User: How can a nanobody grip a site where greasy leucine, methionine and proline side chains lie among charged ones? The target is a DUF2249 domain-containing protein from Pseudomonadota.

Target: MDRTLDVSALPAPEPMERILDALADLPPGDRLCVLHRREPYPLYDMLRRMGYRWEISSEDDRYRILISPVPKQQRPISRIRQQGVSRF

Starting nanobody: QVQLVESGGGLVQPGGSLRLSCAASGFTFSDYFASWVRQAPGEGFEWVSSISPSGKIFDGDSAKGRFTTSRDDAKNTLYLQMSNLQPEDTGVYYCATFPDVDSRDPNSSWGQGTQVTVSS

Predicted starting complex, target first:
Amino acid sequence: MDRTLDVSALPAPEPMERILDALADLPPGDRLCVLHRREPYPLYDMLRRMGYRWEISSEDDRYRILISPVPKQQRPISRIRQQGVSRF
Amino acid sequence: QVQLVESGGGLVQPGGSLRLSCAASGFTFSDYFASWVRQAPGEGFEWVSSISPSGKIFDGDSAKGRFTTSRDDAKNTLYLQMSNLQPEDTGVYYCATFPDVDSRDPNSSWGQGTQVTVSS
């Protein structure tokens, strides 16, 4: 089942808090659909490293980000090397 | 400049405890979300936990009931207290920081990791 979370009107830091809370409680096989008024660039690197994949689209002048877990054995094996000075 | 350095890993027996630290420098740590992520040999990354700038904690499945995440913004340090460790907790533990989704600066930072090995 897809769970919808609209964070488009929430002040910082509440959008990311709500997304993390929803991901922590996401039942197996469910997906999280996030609605936001801006493209959430900071979310993408976080999701990738946490073992999630996403699809993004525009809907009614909002961005729709559909997030689903990747099974551990199917996650990218390409390592994001540890760096003393990090850039993404 | 921006630096995250994990420490506190090591070899422990099943049922043991470890406390990991992540020292942050070169940026305003208190403005950022912080996370622990781990990677077992030959596997992809697994979310452990996150903590918001306001101190709200979000646990992934692996942390619930066993691990406690905290931050000390005066020391620019993120902590992970792990208890009742099991062999499946073996891996490299990374800390990371990231801004809220509304940030115009998408900067994320990641450390080099600290090894945790749980073996009898």
């Amino acid at each position: 089942m897809d769970r919808t979370l609209d964070v488009s009107a929430l002040p910082a830091p509440e959008p990311m808090e709500r997304i993390l809370d929803a991901l922590a409680d996401l039942p197996p096989g469910d997906r999280l659909c996030v609605l936001h008024r801006r493209e959430p660039y900071p979310l993408y690197d976080m999701l990738r490293r946490m073992g999630y994949r996403w699809e993004i689209s525009s809907e009614d002048d909002r961005y729709r980000i559909l997030i689903s877990p990747v099974p551990k054995q199917q996650r990218p094996i390409s390592r994001i090397r540890q760096q003393g000075v990090s850039r993404f | 400049q921006v630096q995250l350095v994990e420490s506190g890993g090591g070899l422990v027996q099943p049922g043991g405890s470890l406390r990991l630290s992540c020292a942050a420098s070169g940026f305003t740590f208190s403005d950022y979300f912080a996370s622990w992520v781990r990677q077992a040999p030959g596997e992809g990354f697994e979310w452990v936990s996150s903590i918001s700038p306001s101190g709200k904690i979000f646990d992934g499945d692996s942390a619930k009931g066993r691990f406690t995440t905290s931050r000390d913004d005066a020391k620019n340090t993120l902590y992970l207290q792990m208890s009742n460790l099991q062999p499946e907790d073996t891996g490299v533990y990374y800390c990371a920081t990231f801004p809220d989704v509304d940030s115009r600066d998408p900067n994320s930072s990641w450390g080099q990791g600290t090894q945790v090995t749980v073996s009898s």

Reply: It has to cover the nonpolar surface without burying polar groups that lack partners. All structures and binding effects here are computed, and none is measured. Numbering runs sequentially along each chain, without an antibody scheme.

User: Take F to Y at position 98 and D to N at 102, in the binder's CDR3. F98 packs on target M16 and M46; D102 hydrogen-bonds to H36 and, through its backbone, R38. Where does this variant land relative to the start?

Reply: Above it in the predictions, so it becomes the running best. Y98 packs on target D45 and M46 and hydrogen-bonds to D45, while N102 keeps the old bonds. The pose shifts, bringing framework V37 and W47 onto target R49. Tyrosine's hydroxyl plausibly helps, though neither mutation is isolated.

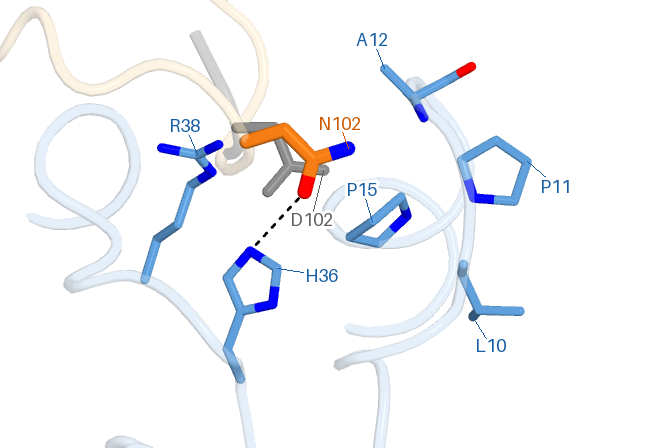
D to N at binder position 102 near target H36 and R38, with the old side chain gray, the new one orange and target residues blue. Here and below, any dashes link polar atoms that lie close in one sampled model; the text goes by what most predictions agree on, which may be fewer bonds.

User: Now F to L at 33 in CDR1, with P to L at 53 and K to N at 56 in CDR2. F33 covers target P13, M16, E17 and L20, P53 touches P13, and K56 forms a salt bridge with D21. Is predicted binding worse or better?

Reply: Far worse. In a shifted pose, L33 reaches only L20, L53 moves to E17, and N56 hydrogen-bonds to D21 and touches A24. Losing the ring's broad coverage may matter, as may losing the salt bridge.

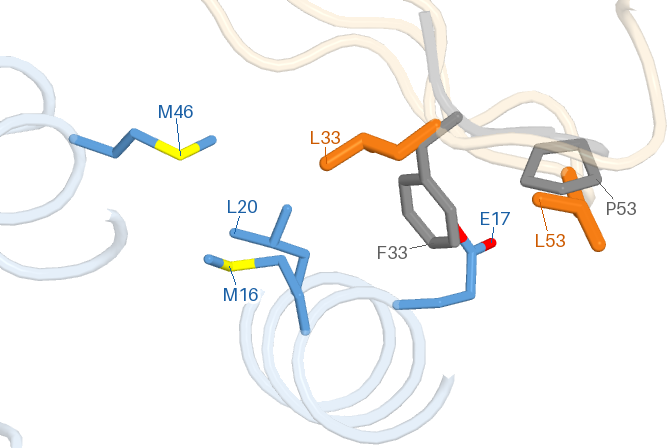
F to L at 33 and P to L at 53 near target M16, E17 and L20, with the old binder laid onto the new pose.

User: How would S to P at 54, Y to R at 98 and S to N at 108 change engagement? S54 hydrogen-bonds to target E17, Y98 holds D45 and M46, and S108 grazes D45.

Reply: They greatly weaken predicted engagement. The binder shifts: P54 rests on target P13, R98 only brushes P42, D45 and M46, and N108 grazes F88. The hydroxyls that bonded to E17 and D45 are gone, which is a likely cost.

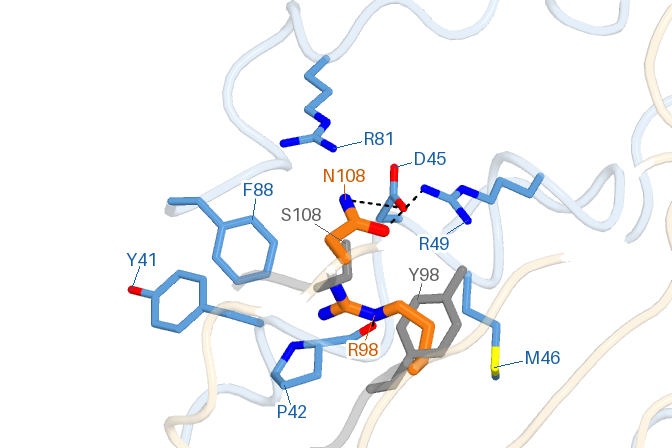
Y to R at 98 and S to N at 108 near target P42, D45, M46 and F88.

User: Assess whether P to L at 99 damages binding. This CDR3 proline packs on target P42.

Reply: It does; predicted binding suffers. L99 makes only glancing contact with M16 and P42, and the pose moves, separating binder W47 from target R49. Proline's rigid ring may hold the loop in a shape that fits.

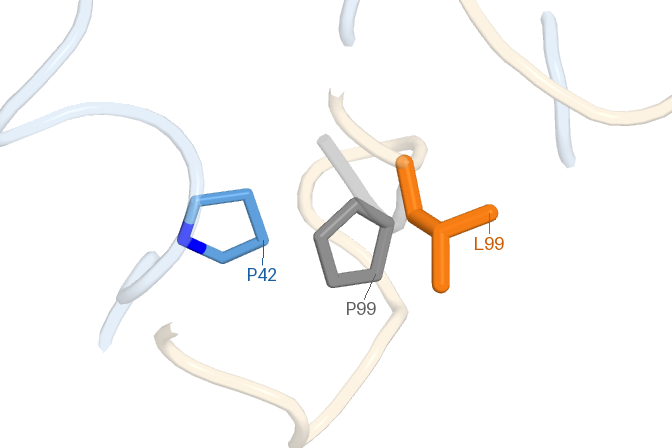
P to L at 99 beside target P42.

User: Binder S52 packs on target E17 and hydrogen-bonds to it. Is S to G at 52 worth pursuing?

Reply: No, it is predicted to bind far worse. G52 has no lasting contact, the binder shifts, and Y98 loses its bond to target D45. This lone mutation suggests that serine's small hydroxyl side chain helps position the whole interface.

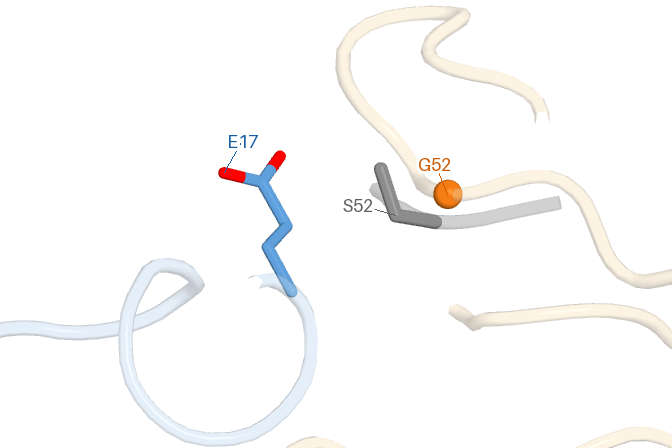
S to G at 52 beside target E17.

User: I need a binder at least as good as the running best. Does F to Y at 58 with Y to F at 98 clear that bar? F58, in CDR2, packs on target L20 and D21; Y98 bonds to D45.

Reply: No, it falls far short in the predictions. Y58 adds contact with E17, but F98 retains only M46, and the framework's V37 and W47 leave target R49. That fits a useful hydroxyl at 98, although Y58 may contribute to the loss.

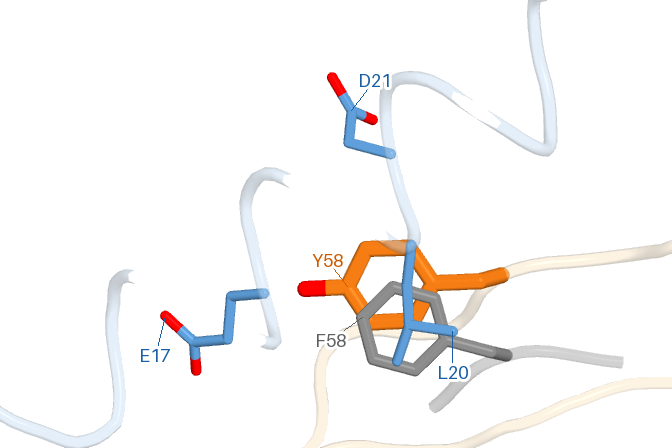
F to Y at 58 near target E17, L20 and D21.

User: Consider F to W at 58, D to G at 59 and R to D at 104. F58 lies on target L20 and D21, D59 has no persistent contact, and CDR3's R104 sits near the like-charged R38. Where does this variant land?

Reply: Above the running best in the predictions, and it takes over. W58 spans target E17, L20 and D21 and hydrogen-bonds to D21, G59 makes no steady contact, and D104 forms a salt bridge with R38. Tryptophan's broad ring and NH seem suited to this partly greasy, partly acidic helix, but these mutations cannot be credited separately.

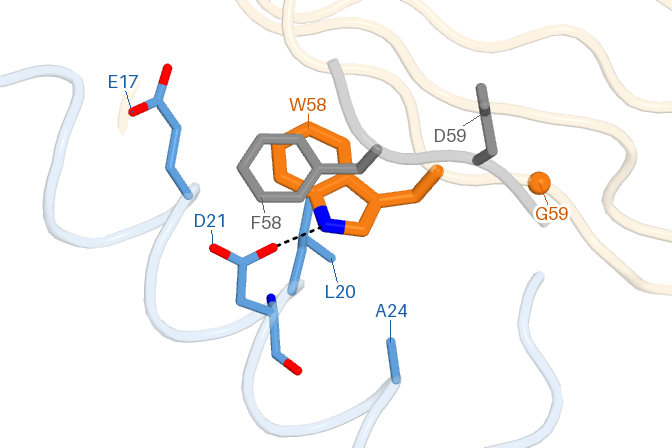
F to W at 58 and D to G at 59 near target E17, L20 and D21.

User: Is binding worse or better with F to S at 33, S to R at 54 and D to N at 104? F33 covers the patch around target M16, S54 bonds to E17, and D104 pairs with R38.

Reply: Far worse, as modelled. No reliable pose emerges, so new contacts cannot be described. Stripping the ring from a largely nonpolar patch is one possible cause.

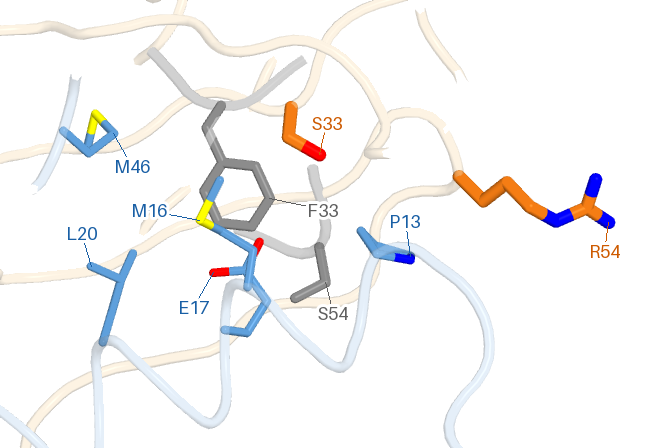
F to S at 33 and S to R at 54, with target P13, M16, E17 and L20.

User: How would F to L at 33, V to E at 101 and P to R at 106 change engagement? F33 sits as before. In CDR3, V101 packs on target P15, M16, H36 and P40, and P106 on Y41.

Reply: They sharply weaken modelled engagement. L33 touches only target M46, E101 gives up M16 and P40, and R106 stays on Y41. In the shifted pose, binder N102 loses its bonds to L10, H36 and R38. Both a smaller side chain at 33 and a charge in a greasy pocket could be responsible.

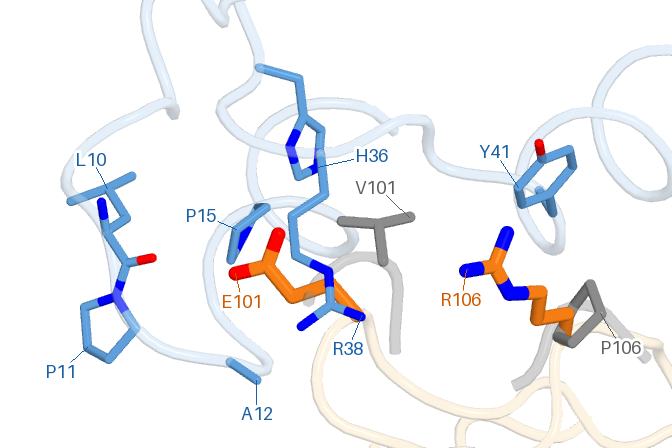
V to E at 101 and P to R at 106 near target P15, H36, R38 and Y41.

User: Assess whether F to Y at 33 with S to T at 52 damages binding. Both old residues touch target E17, and F33 also covers P13, M16 and L20.

Reply: It does; predicted binding suffers badly, and the pose is too uncertain to interpret. The mutations add just a hydroxyl and a methyl, so this region may have little spare room.

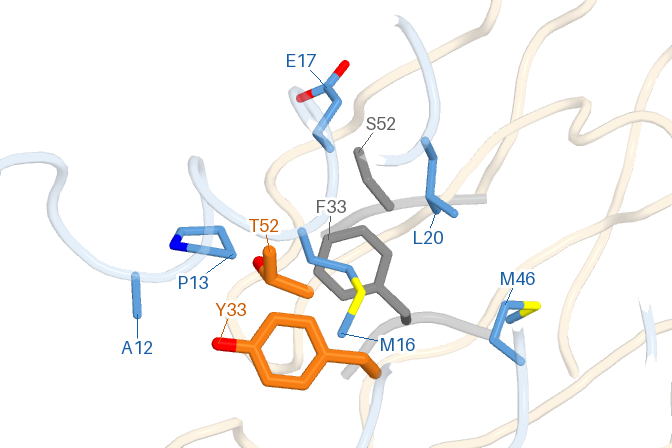
F to Y at 33 and S to T at 52, with target P13, M16, E17 and L20.

User: Is V to L at 101 worth pursuing? V101 sits against target P15, M16, H36 and P40, with a backbone hydrogen bond to H36.

Reply: Yes, it is predicted to bind better and becomes the running best. L101 keeps P15, M16, P40 and the backbone bond, and extends to P42 and L43. Binder Y98 also gains contact with P42. The longer hydrocarbon side chain probably fills the pocket more completely.

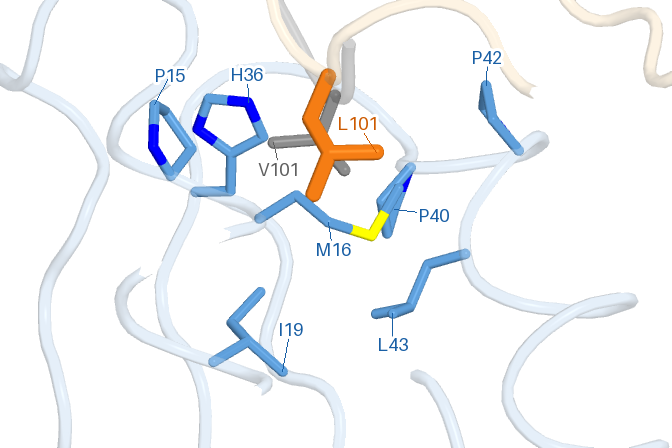
V to L at 101 among target P15, M16, P40, P42 and L43, with the old binder laid onto the new pose.

User: Does P to L at 53, L to R at 101 and D to E at 104 at least match the running best? P53 touches target P13, L101 occupies that pocket, and D104 pairs with R38.

Reply: No, its predicted binding falls far short. L53 still touches P13, but R101 contacts only A12, E104 has no regular partner, and the binder shifts. Arginine's charge probably keeps it out of the pocket, though the other mutations cloud this.

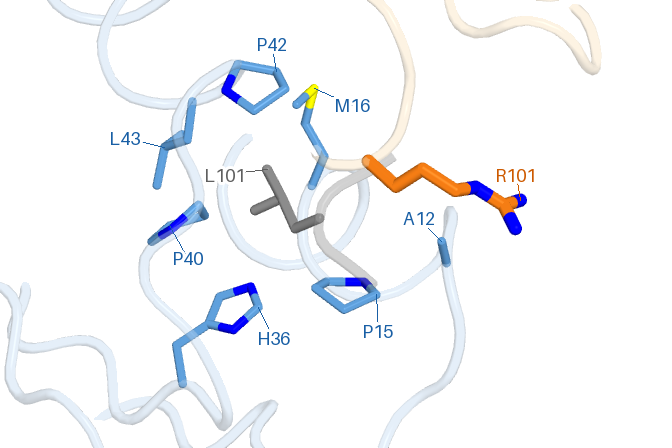
L to R at 101 with target A12, P15, M16, P40 and L43.

User: Where does L to K at 101 with S to T at 108 land? L101 packs between target M16 and P40, and S108 skims D45.

Reply: Far below the running best, as computed. The pose changes and K101 merely grazes target R38. T108 gains a hydrogen bond to D45, while Y98 loses its own. The emptied pocket again looks like the main cost.

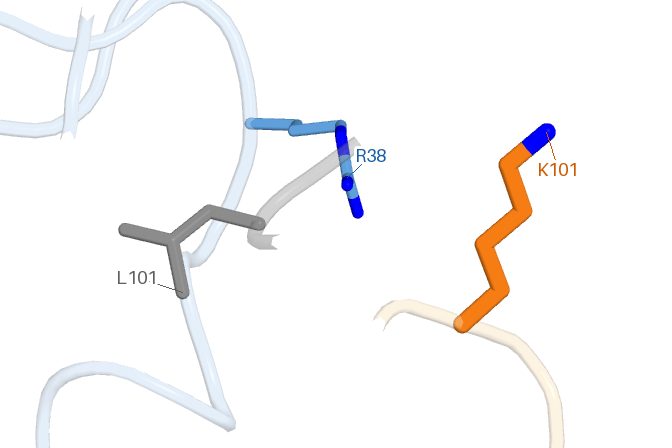
L to K at 101 near target R38, with the old binder laid onto the new pose.

User: Is binding worse or better with F to M at 33, G to N at 59 and L to T at 101? F33 and L101 cover their usual patches, and in the running best G59 shares a backbone hydrogen bond with target S78.

Reply: Predicted binding is worse. With the binder shifted, M33 touches M16, L20 and M46 but misses P13 and E17, and N59 loses S78. T101 stays on M16 and P40 and hydrogen-bonds to H36, but misses P15, P42 and L43. Reduced coverage may explain the decline, though no single mutation can be blamed.

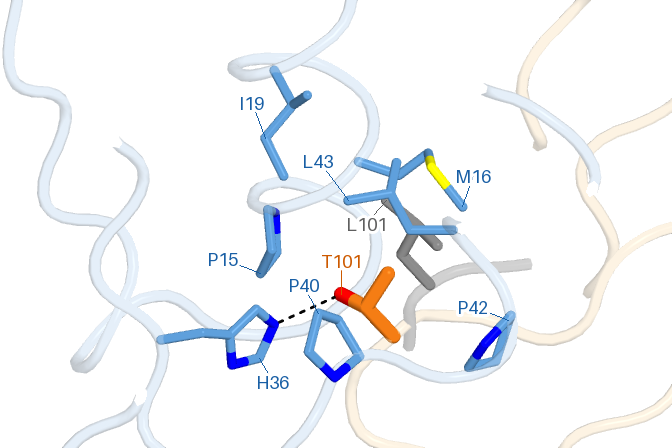
L to T at 101 among target M16, H36, P40 and L43.

User: How would D to M at 100 change engagement? This CDR3 aspartate packs on target A12.

Reply: It weakens predicted engagement. M100 touches both A12 and P13, but the pose shifts, costing L101 its backbone bond to target H36 and N102 its bond to L10. Aspartate may support the loop's shape in a way that extra packing cannot replace.

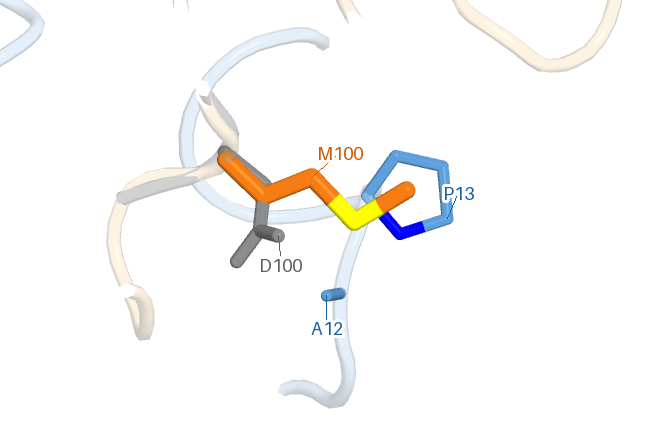
D to M at 100 beside target A12 and P13, with the old binder laid onto the new pose.

User: Assess whether D to R at 104 damages binding. D104 forms a salt bridge with target R38.

Reply: It doesn't; predicted binding is about the same, and the running best stays. R104 packs against R38 despite their like charges. The salt bridge therefore seems to add little, hinting that the earlier gain involving D104 owes more to W58 or G59.

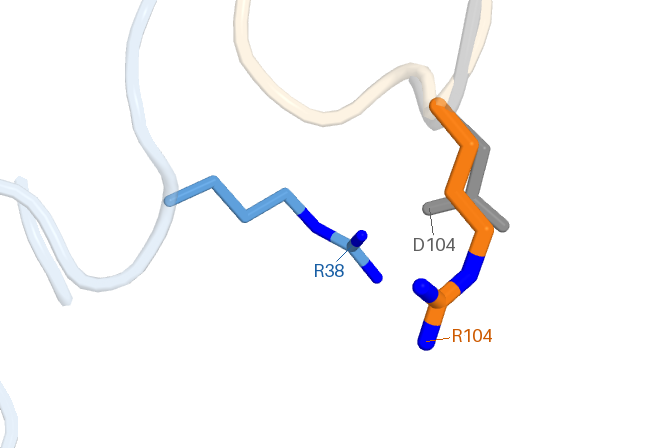
D to R at 104 beside target R38.

User: Which design is best overall?

Reply: The one carrying W58, G59, Y98, L101, N102 and D104. It is predicted to bind far better than the start, with a confidently modelled interface.

Final nanobody: QVQLVESGGGLVQPGGSLRLSCAASGFTFSDYFASWVRQAPGEGFEWVSSISPSGKIWGGDSAKGRFTTSRDDAKNTLYLQMSNLQPEDTGVYYCATYPDLNSDDPNSSWGQGTQVTVSS

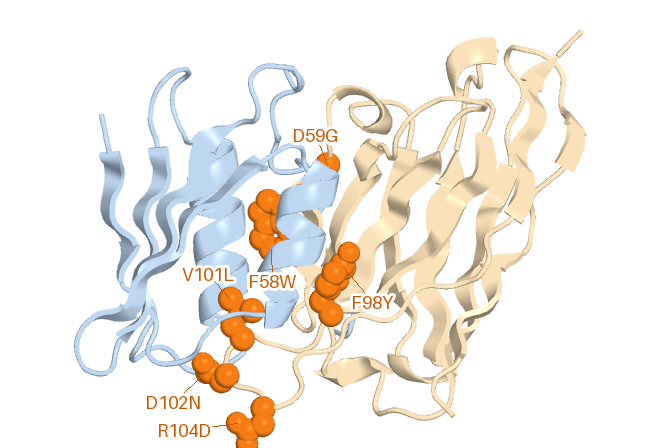
The final complex, with the target pale blue, the binder pale orange and side chains that differ from the start as orange spheres.

User: What does this target want from a binder?

Reply: The predictions favor leucine at binder position 101, in the pocket lined by target P15, M16, P40, P42 and L43, and a small hydroxyl at 52 facing E17. They also favor keeping P99 and D100. Single mutations support all of these.

Combined mutations point less firmly to phenylalanine at 33 over M16 and L20, serine at 54 beside E17, tryptophan at 58 against D21, and tyrosine at 98 bonding to D45. The best design also uses N102 to bond with target L10, H36 and R38, G59 to meet the backbone of S78, and its framework to cover R49. Position 104 tolerates either aspartate or arginine.

The predictions argue against charged or polar side chains at 101, replacing F33, removing the hydroxyl at 52 or 98, and gaining a local contact at the expense of CDR3's surrounding hydrogen bonds.